# Editing a nanobody against a BON domain-containing protein

The target is a BON domain-containing protein from a Chloroflexota bacterium.

Target sequence: MTVYRIRLKEHLDQHWSSWLGGLMVIHEANGETVLTGEVVDQAALHGLLTKVRDLQLTLISVSPLEARPLSKEEAKEEPNRGHQPV

Starting nanobody, numbered sequentially along the chain: QVQLVESGGGSVQAGGSLRLSCAASGVTSSILLMGWFRQAPGKQREFVAAIVTGNGNIYYADSVKGRFTITRDNAKNTMYLQMDSLKPEDTAVYYCNALARKAEYIRKSYWGQGTQVTVSS

A model of the two together, with the target as the first chain:
């Protein structure tokens, strides 16, 4: 399974999280909605995108997110010393 | 603006059936999806079933598939949830929800006040 970030133009309230496969709903200051979370496989991803289409939501982007071991250079960067939860 | 009124809740024995109704009024042409959520004591509100008004696509939570049936009467702007083979774990307050287009890029959920369903063993 892979963590995805799905960006929608429309504002969508958090009660729909379980319907959208349990993804976290984040509302951004520009009015957009970001769905973030684990998607078990490509079939589940396409099922989620079908729901986005059914609600006539405007899909801006779909991006996989991947946690990777920090390199020595990345471990020196802000916001925190060396580690971010994933 | 959309108003939702649920009805049909009650008490039944395990294995029994209930039929919930949700009547929508107001700017009902703005409704994109109607659905049911439920909340058991001490738990978070969870998705049960939904029907998309535009294409008729229907969605169910895994826990209710094969036992619950959602339908919609287009002429009356009324959604129904037929609940068969009820189990004690189905006990909850059931809420009707409508997701509506408020503006080009704005969606809003409207909620009913809820109807109690109690399933005793």
């Amino acid at each position: 399974m892979t963590v995805y970030r799905i960006r929608l133009k429309e504002h969508l309230d958090q009660h729909w999280s379980s319907w959208l496969g349990g993804l976290m709903v984040i509302h951004e200051a520009n009015g957009e909605t970001v769905l973030t979370g684990e998607v078990v496989d490509q079939a589940a991803l396409h099922g989620l995108l079908t729901k986005v289409r059914d609600l006539q939501l405007t899909l801006i982007s779909v991006s996989p997110l991947e946690a990777r071991p920090l390199s020595k250079e990345e471990a020196k960067e802000e916001p925190n010393r060396g580690h971010q939860p994933v | 603006q959309v108003q939702l009124v649920e009805s049909g809740g009650g008490s039944v024995q395990a294995g029994g059936s209930l039929r919930l109704s949700c009547a929508a009024s107001g700017v009902t042409s703005s409704i994109l999806l109607m659905g049911w959520f439920r909340q058991a004591p001490g738990k978070q509100r969870e998705f049960v079933a939904a029907i998309v008004t535009g294409n008729g696509n229907i969605y169910y939570a895994d826990s209710v598939k094969g036992r619950f049936t959602i339908t919609r009467d287009n002429a009356k702007n009324t959604m129904y949830l037929q609940m068969d083979s009820l189990k004690p774990e189905d006990t909850a307050v059931y809420y009707c929800n409508a997701l509506a287009r408020k503006a080009e890029y704005i969606r809003k959920s409207y909620w009913g006040q809820g109807t109690q369903v109690t399933v005793s063993s």

All structures here are generated by a model, and all effects on binding are predicted from them rather than measured.

## Leu99→Glu

The Leu99→Glu mutant is predicted to be a stronger binder than the starting design. In the binder's CDR3, Leu99 lies against target Leu12, Trp16 and Leu55. Glutamate gives up the leucine contacts but stays against Trp16 and hydrogen-bonds to it. Tryptophan's ring NH is a donor, so a carboxylate plausibly suits this spot.

Elsewhere, binder Phe47 gains a backbone hydrogen bond to target Ser18, while binder Arg107 loses its salt bridge to target Glu10. This mutant becomes the current lead.

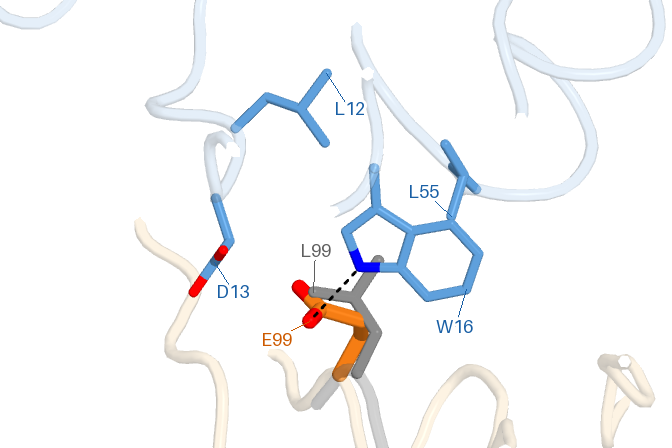
Leu99→Glu beside target Leu12, Asp13, Trp16 and Leu55, with the old side chain gray, the new one orange and target residues blue. Dashes in these pictures mark polar contacts in a single prediction; the text counts only contacts that most of the models share.

## Tyr105→Ser

Versus the current lead, the Tyr105→Ser mutant is predicted to be the weaker binder. Tyr105, in CDR3, spreads across target Lys9, Glu10 and Thr58, all in loops. Serine reaches only Lys9. It forms a hydrogen bond there, but that apparently cannot replace the surface the ring covers. Tyr105 stays.

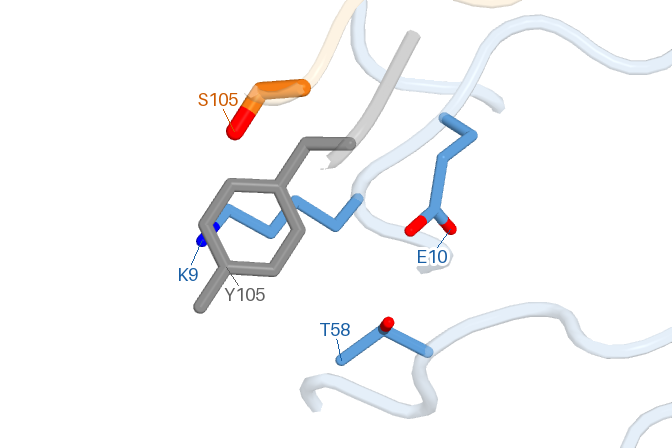
Tyr105→Ser with target Lys9, Glu10 and Thr58.

## Asn97→Val

The Asn97→Val mutant brings no predicted gain or loss to speak of. Asn97, at the base of CDR3, only grazes target Trp16, whereas valine rests firmly against it. However, binder Ala50 and Glu99 lose their packing with that same ring, so the changes may cancel. The lead keeps Asn97.

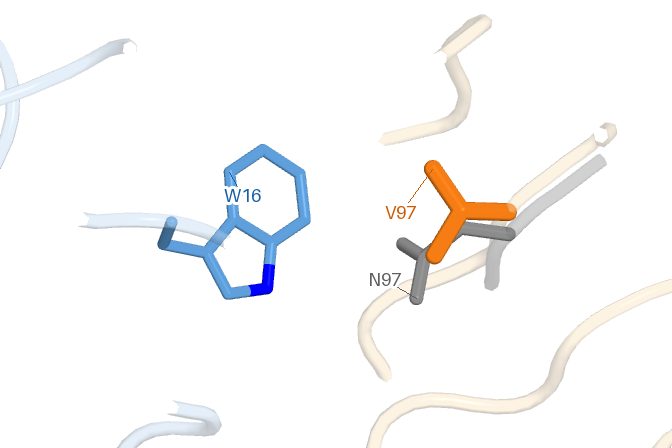
Asn97→Val with target Trp16.

## Tyr105→Ser and Ser109→Tyr

Computed binding strength for the Tyr105→Ser, Ser109→Tyr mutant is far lower than for the current lead. Ser105 retains just a faint contact with target Glu10. Further along CDR3, Ser109 touches target Asp13, and tyrosine extends this to Leu12 and Trp16. Meanwhile, the hydrogen bonds from binder Glu99 to target Trp16 and from binder Phe47 to target Ser18 disappear.

Tyr105→Ser alone costs less, suggesting that the bulk at 109 adds a penalty. Neither edit is kept.

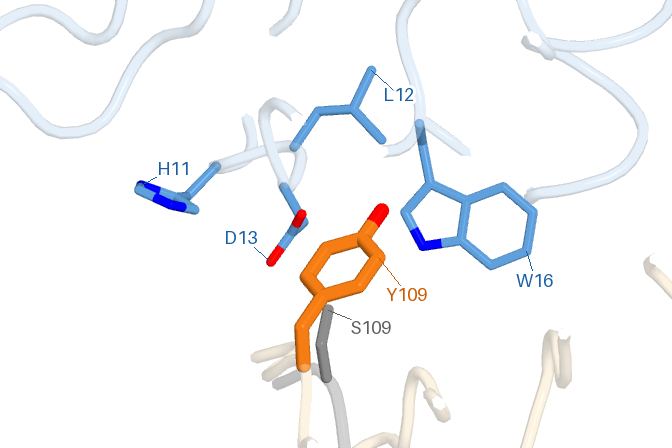
Ser109→Tyr with target His11, Leu12, Asp13 and Trp16.

## Glu99→Thr

Compared with the current lead, Glu99→Thr produces looser predicted binding. Threonine still hydrogen-bonds to target Trp16, but its packing shifts from that ring to target Leu55. Binder Arg107 regains its salt bridge, and binder Phe47 loses its backbone bond. A hydrogen bond to Trp16 seems insufficient by itself; glutamate's reach or charge may matter too. Glu99 stays.

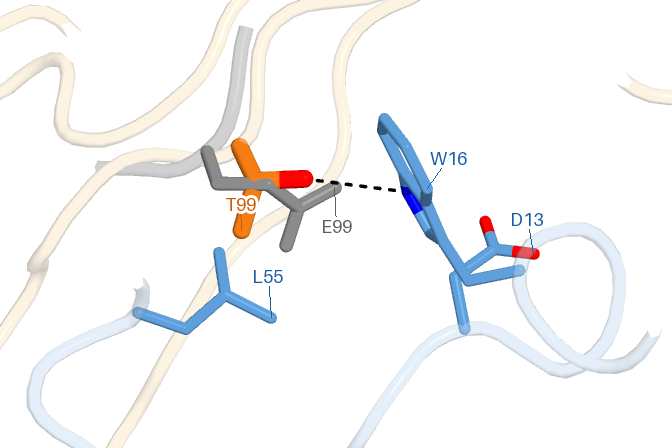
Glu99→Thr with target Asp13, Trp16 and Leu55.

## Tyr59→Glu and Arg101→Val

With Tyr59→Glu and Arg101→Val, the modelled interaction is severely undermined. Tyr59, in CDR2, contacts Trp19, Lys51 and Asp54 on the target and hydrogen-bonds to Asp54. Glutamate holds on to Trp19 alone and brings a negative charge toward an acidic residue. In CDR3, Arg101 brushes target Gln56, while valine finds no lasting partner.

Losing the ring at 59 is a plausible cause, but the two effects cannot be separated. Both edits are discarded.

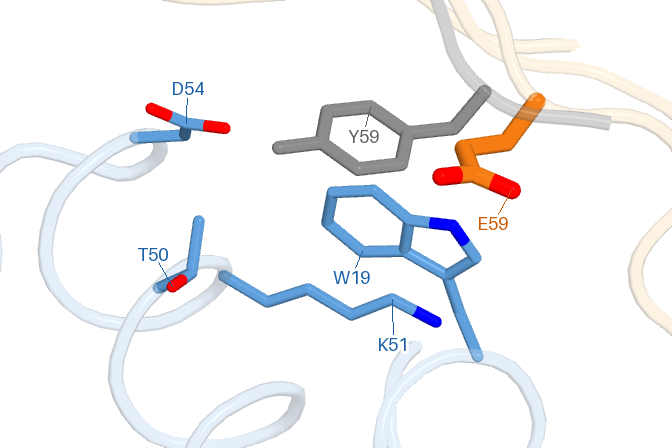
Tyr59→Glu with target Trp19, Thr50, Lys51 and Asp54.

## Asn55→His and Glu99→Ile

The Asn55→His, Glu99→Ile mutant is predicted to be a much weaker binder than the current lead. Asn55, in CDR2, hydrogen-bonds to target Asp54, whereas histidine makes no persistent contact. Ile99 lies against target Trp16 and Leu55, but its hydrocarbon side chain cannot form glutamate's hydrogen bond. Each edit removes a polar link, so either or both could be responsible. The lead is unchanged.

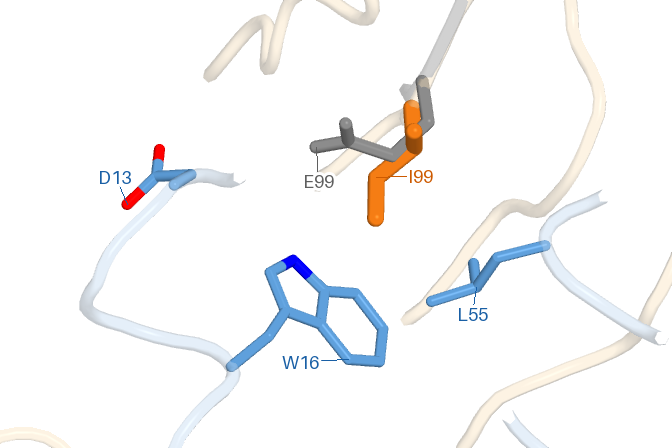
Glu99→Ile with target Asp13, Trp16 and Leu55.

## Tyr105→Leu

Versus the current lead, the Tyr105→Leu mutant is expected to bind more weakly. Leucine preserves the contacts with target Lys9 and Glu10 but misses Thr58, and binder Trp111 loses its packing with target Asp13. Hydrophobicity alone seems inadequate here, perhaps because spanning these loops takes a longer, flatter side chain. Tyr105 is retained.

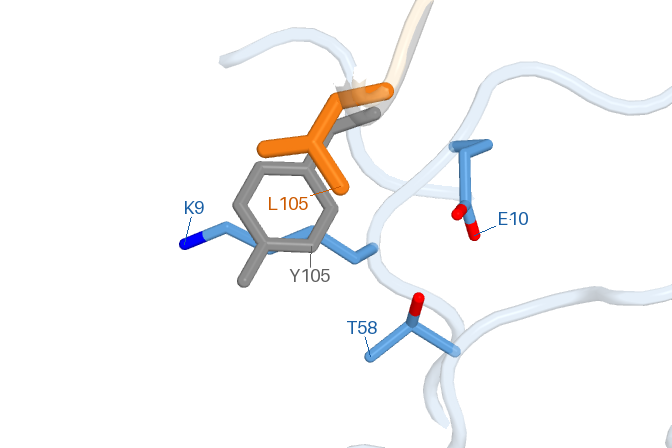
Tyr105→Leu with target Lys9, Glu10 and Thr58.

## Glu99→Arg

The Glu99→Arg mutant is dropped, as it is predicted to bind the target worse. Arginine leaves target Trp16 and instead hydrogen-bonds to the backbone of target Leu55. Binder Tyr105 and Arg107 both lose their packing with target Glu10. A long side chain that donates hydrogen bonds is apparently a poor substitute for one that accepts them.

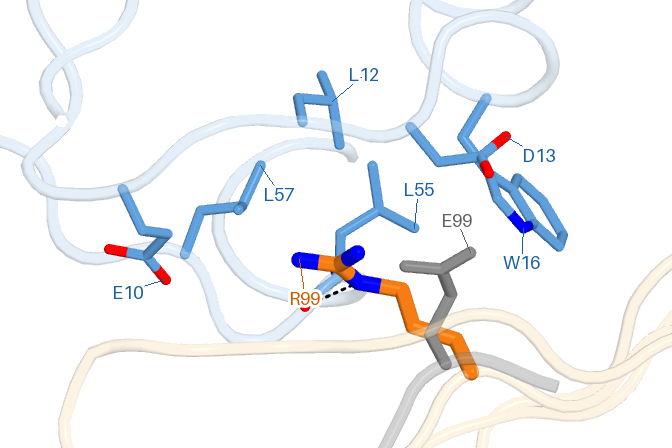
Glu99→Arg with target Glu10, Leu12, Asp13, Trp16, Leu55 and Leu57.

## Glu99→Met

Predicted binding strength for the Glu99→Met mutant is lower than for the current lead. Methionine touches target Leu12, Trp16 and Leu55, as the original leucine does, and likewise lacks the hydrogen bond to Trp16. The salt bridge from binder Arg107 to target Glu10 returns, yet does not rescue the design. Despite its hydrophobic surroundings, this position seems to favor a carboxylate, and Glu99 stays.

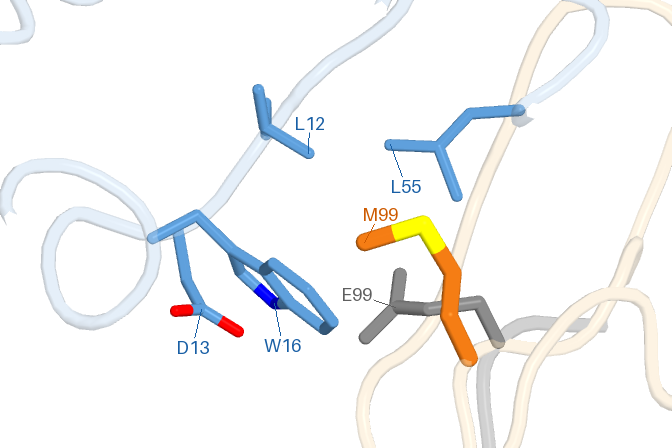
Glu99→Met with target Leu12, Asp13, Trp16 and Leu55.

## Tyr105→Arg

Set against the current lead, Tyr105→Arg gives looser binding in the model. Arginine might look like a partner for target Glu10, but it ends up near the positive charge of target Lys9 and loses tyrosine's packing. Repulsion probably compounds the loss of coverage seen with serine and leucine. The edit is not kept.

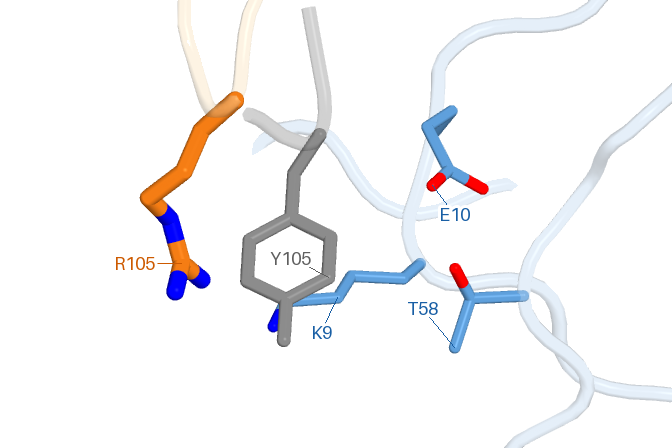
Tyr105→Arg with target Lys9, Glu10 and Thr58.

## Ser109→Phe

Ser109→Phe is predicted to undermine the interaction greatly. Serine touches only target Asp13, while phenylalanine also reaches His11 and Leu12. As in the mutant carrying Tyr109, binder Leu32 loses contact with target Gln56. A ring here may nudge the binder out of position, so added contacts need not mean a better fit. Ser109 remains.

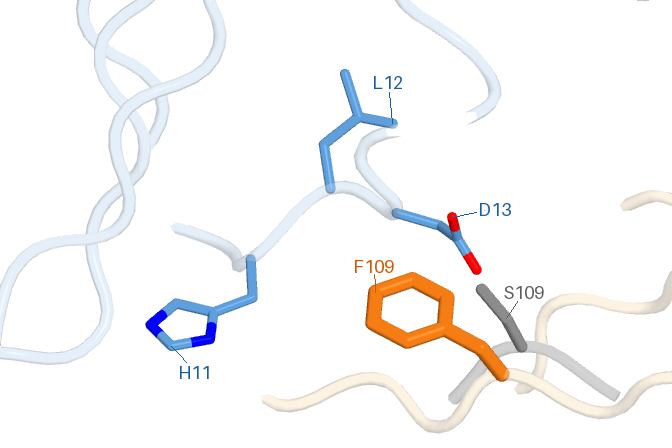
Ser109→Phe with target His11, Leu12 and Asp13.

## Leu33→Phe

The Leu33→Phe mutant is computed to be a weaker binder than the current lead. Both residues at this CDR1 position contact Trp16 and Leu55 in the target's helices. The difference appears nearby: binder Glu99 loses its hydrogen bond and packing with Trp16, and binder Asn97 takes over. The larger ring probably crowds out the glutamate. Leu33 stays.

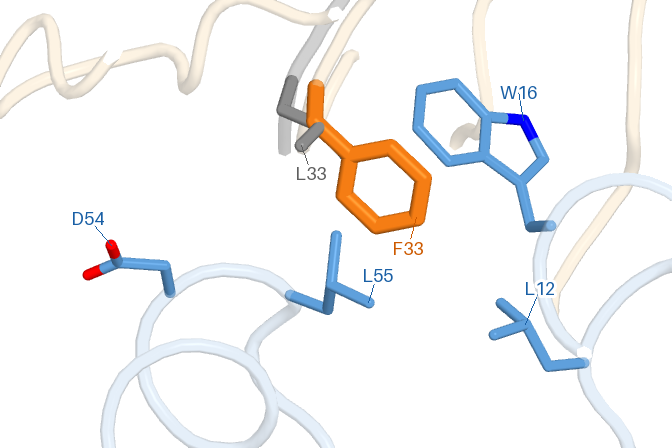
Leu33→Phe with target Leu12, Trp16, Asp54 and Leu55.

## Leu32→Pro

Of the Leu32→Pro mutant and the current lead, the mutant is predicted to be the weaker binder. Proline keeps this CDR1 position against target Gln56, but binder Glu99 now sits close to the like charge of target Asp13. Proline's constrained backbone may shift the loop and its neighbors. The edit is set aside.

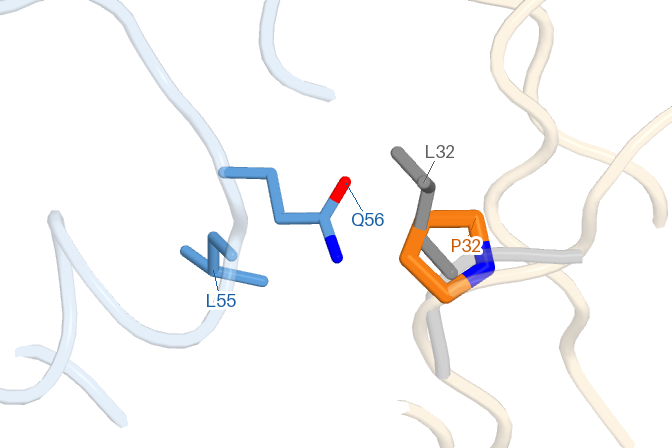
Leu32→Pro with target Leu55 and Gln56.

## Leu32→Phe

The Leu32→Phe mutant is a keeper, predicted to bind the target better. Like leucine, phenylalanine rests on target Gln56, possibly offering it a broader surface. Yet binder Leu33, Ala50 and Val52 lose packing with target Leu55, Trp16 and Asp54, respectively, so the contacts do not explain the gain. The current lead now carries Phe32 and Glu99.

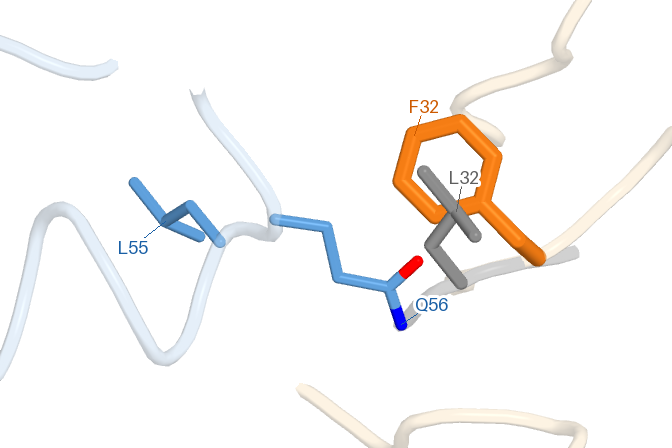
Leu32→Phe with target Leu55 and Gln56.

## Val52→Thr and Tyr59→Phe

Modelled binding strength for the Val52→Thr, Tyr59→Phe mutant is higher than for the current lead. At CDR2 position 52, valine and threonine both skim target Asp54 and Gln56. Phe59 preserves the contacts with target Trp19 and Asp54, and since Tyr59 has no hydrogen bond to Asp54 in this lead, removing its hydroxyl breaks none.

Threonine may suit its polar neighbors, but the contacts are essentially unchanged and neither edit can be credited alone. Both enter the current lead.

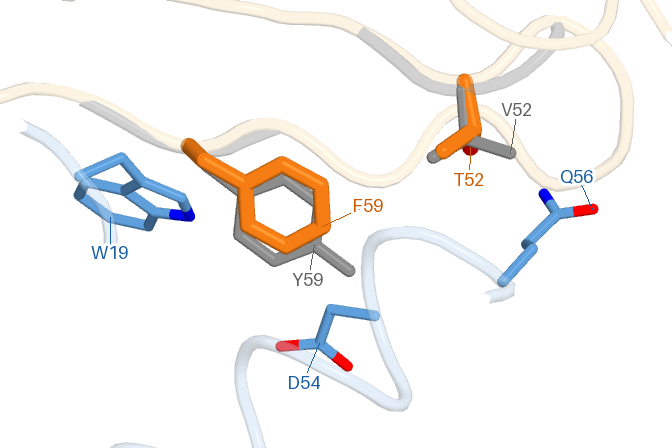
Tyr59→Phe and Val52→Thr with target Trp19, Asp54 and Gln56.

## Leu33→Tyr

Relative to the current lead, Leu33→Tyr produces far looser predicted binding. Tyrosine keeps leucine's contact with target Trp16 and adds a hydrogen bond to it. However, binder Glu99 loses its hold on Trp16, just as with Phe33, and binder Arg101 loses its bond to target Gln56. New hydrogen bonds to target Asp54 and Gln56 do not compensate. A ring at 33 again seems to displace the glutamate, so Leu33 stays.

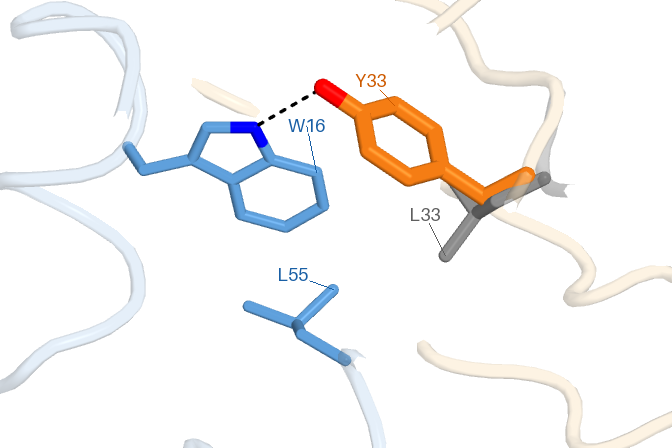
Leu33→Tyr with target Trp16 and Leu55.

## Phe32→Leu

With Phe32→Leu, the predicted interaction is essentially undisturbed. Leucine keeps the contact with target Gln56 and adds a backbone hydrogen bond to it, while binder Arg101 loses its own bond there. Binder Leu33 regains target Leu55. Phenylalanine's earlier advantage does not reappear alongside Thr52 and Phe59, so it may depend on context. The lead keeps Phe32.

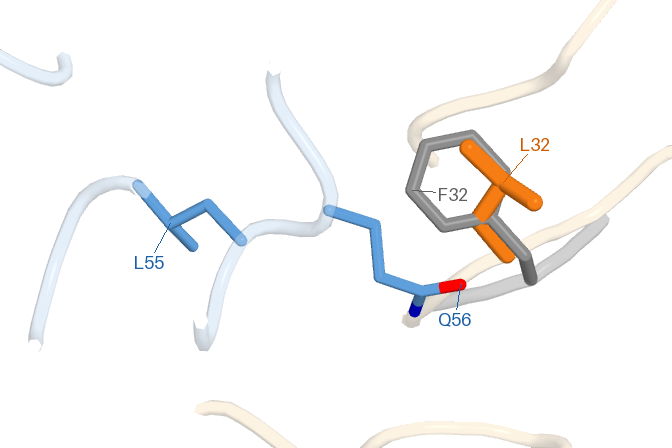
Phe32→Leu with target Leu55 and Gln56.

## The final design

The best design overall carries Leu32→Phe, Val52→Thr, Tyr59→Phe and Leu99→Glu. It is predicted to bind far better than the starting nanobody, and its interface is modelled with confidence.

Final sequence: QVQLVESGGGSVQAGGSLRLSCAASGVTSSIFLMGWFRQAPGKQREFVAAITTGNGNIFYADSVKGRFTITRDNAKNTMYLQMDSLKPEDTAVYYCNAEARKAEYIRKSYWGQGTQVTVSS

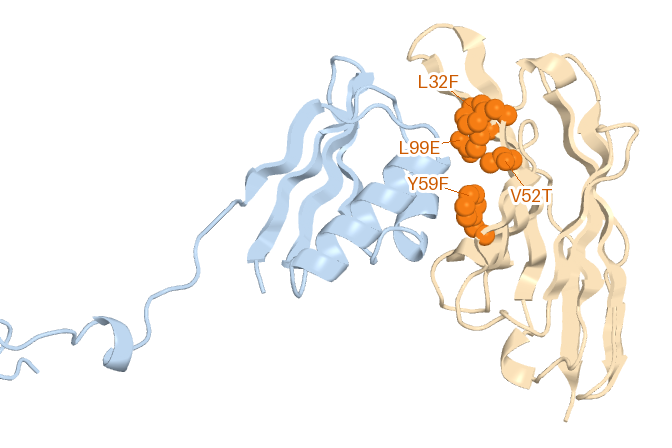
The whole final complex, with the target pale blue, the binder pale orange and side chains that differ from the start as orange spheres.

## What this target wants from a binder

The predictions favor an interface built around target Trp16. Binder Glu99 hydrogen-bonds to it, while Leu33 and the framework residues Phe37 and Phe47 surround it. Glutamate fares better at 99 than leucine, methionine, threonine or arginine. Beside it, position 33 is best left as leucine, since aromatic rings there appear to displace the glutamate.

Rings are favored where they can lie across the target's surface: tyrosine at binder 105 over target Lys9, Glu10 and Thr58, and phenylalanine at binder 59 against target Trp19 and Asp54, an edit tested together with Thr52. Binder position 32 accepts leucine or phenylalanine against target Gln56, and position 97 tolerates asparagine or valine. Near target Asp13, the small binder residue Ser109 is preferred.

The predictions argue against aromatic bulk at binder 33 or 109, proline at 32, and a smaller or positively charged side chain at 105. Above all, they disfavor new contacts that come at the expense of the pairing between binder Glu99 and target Trp16.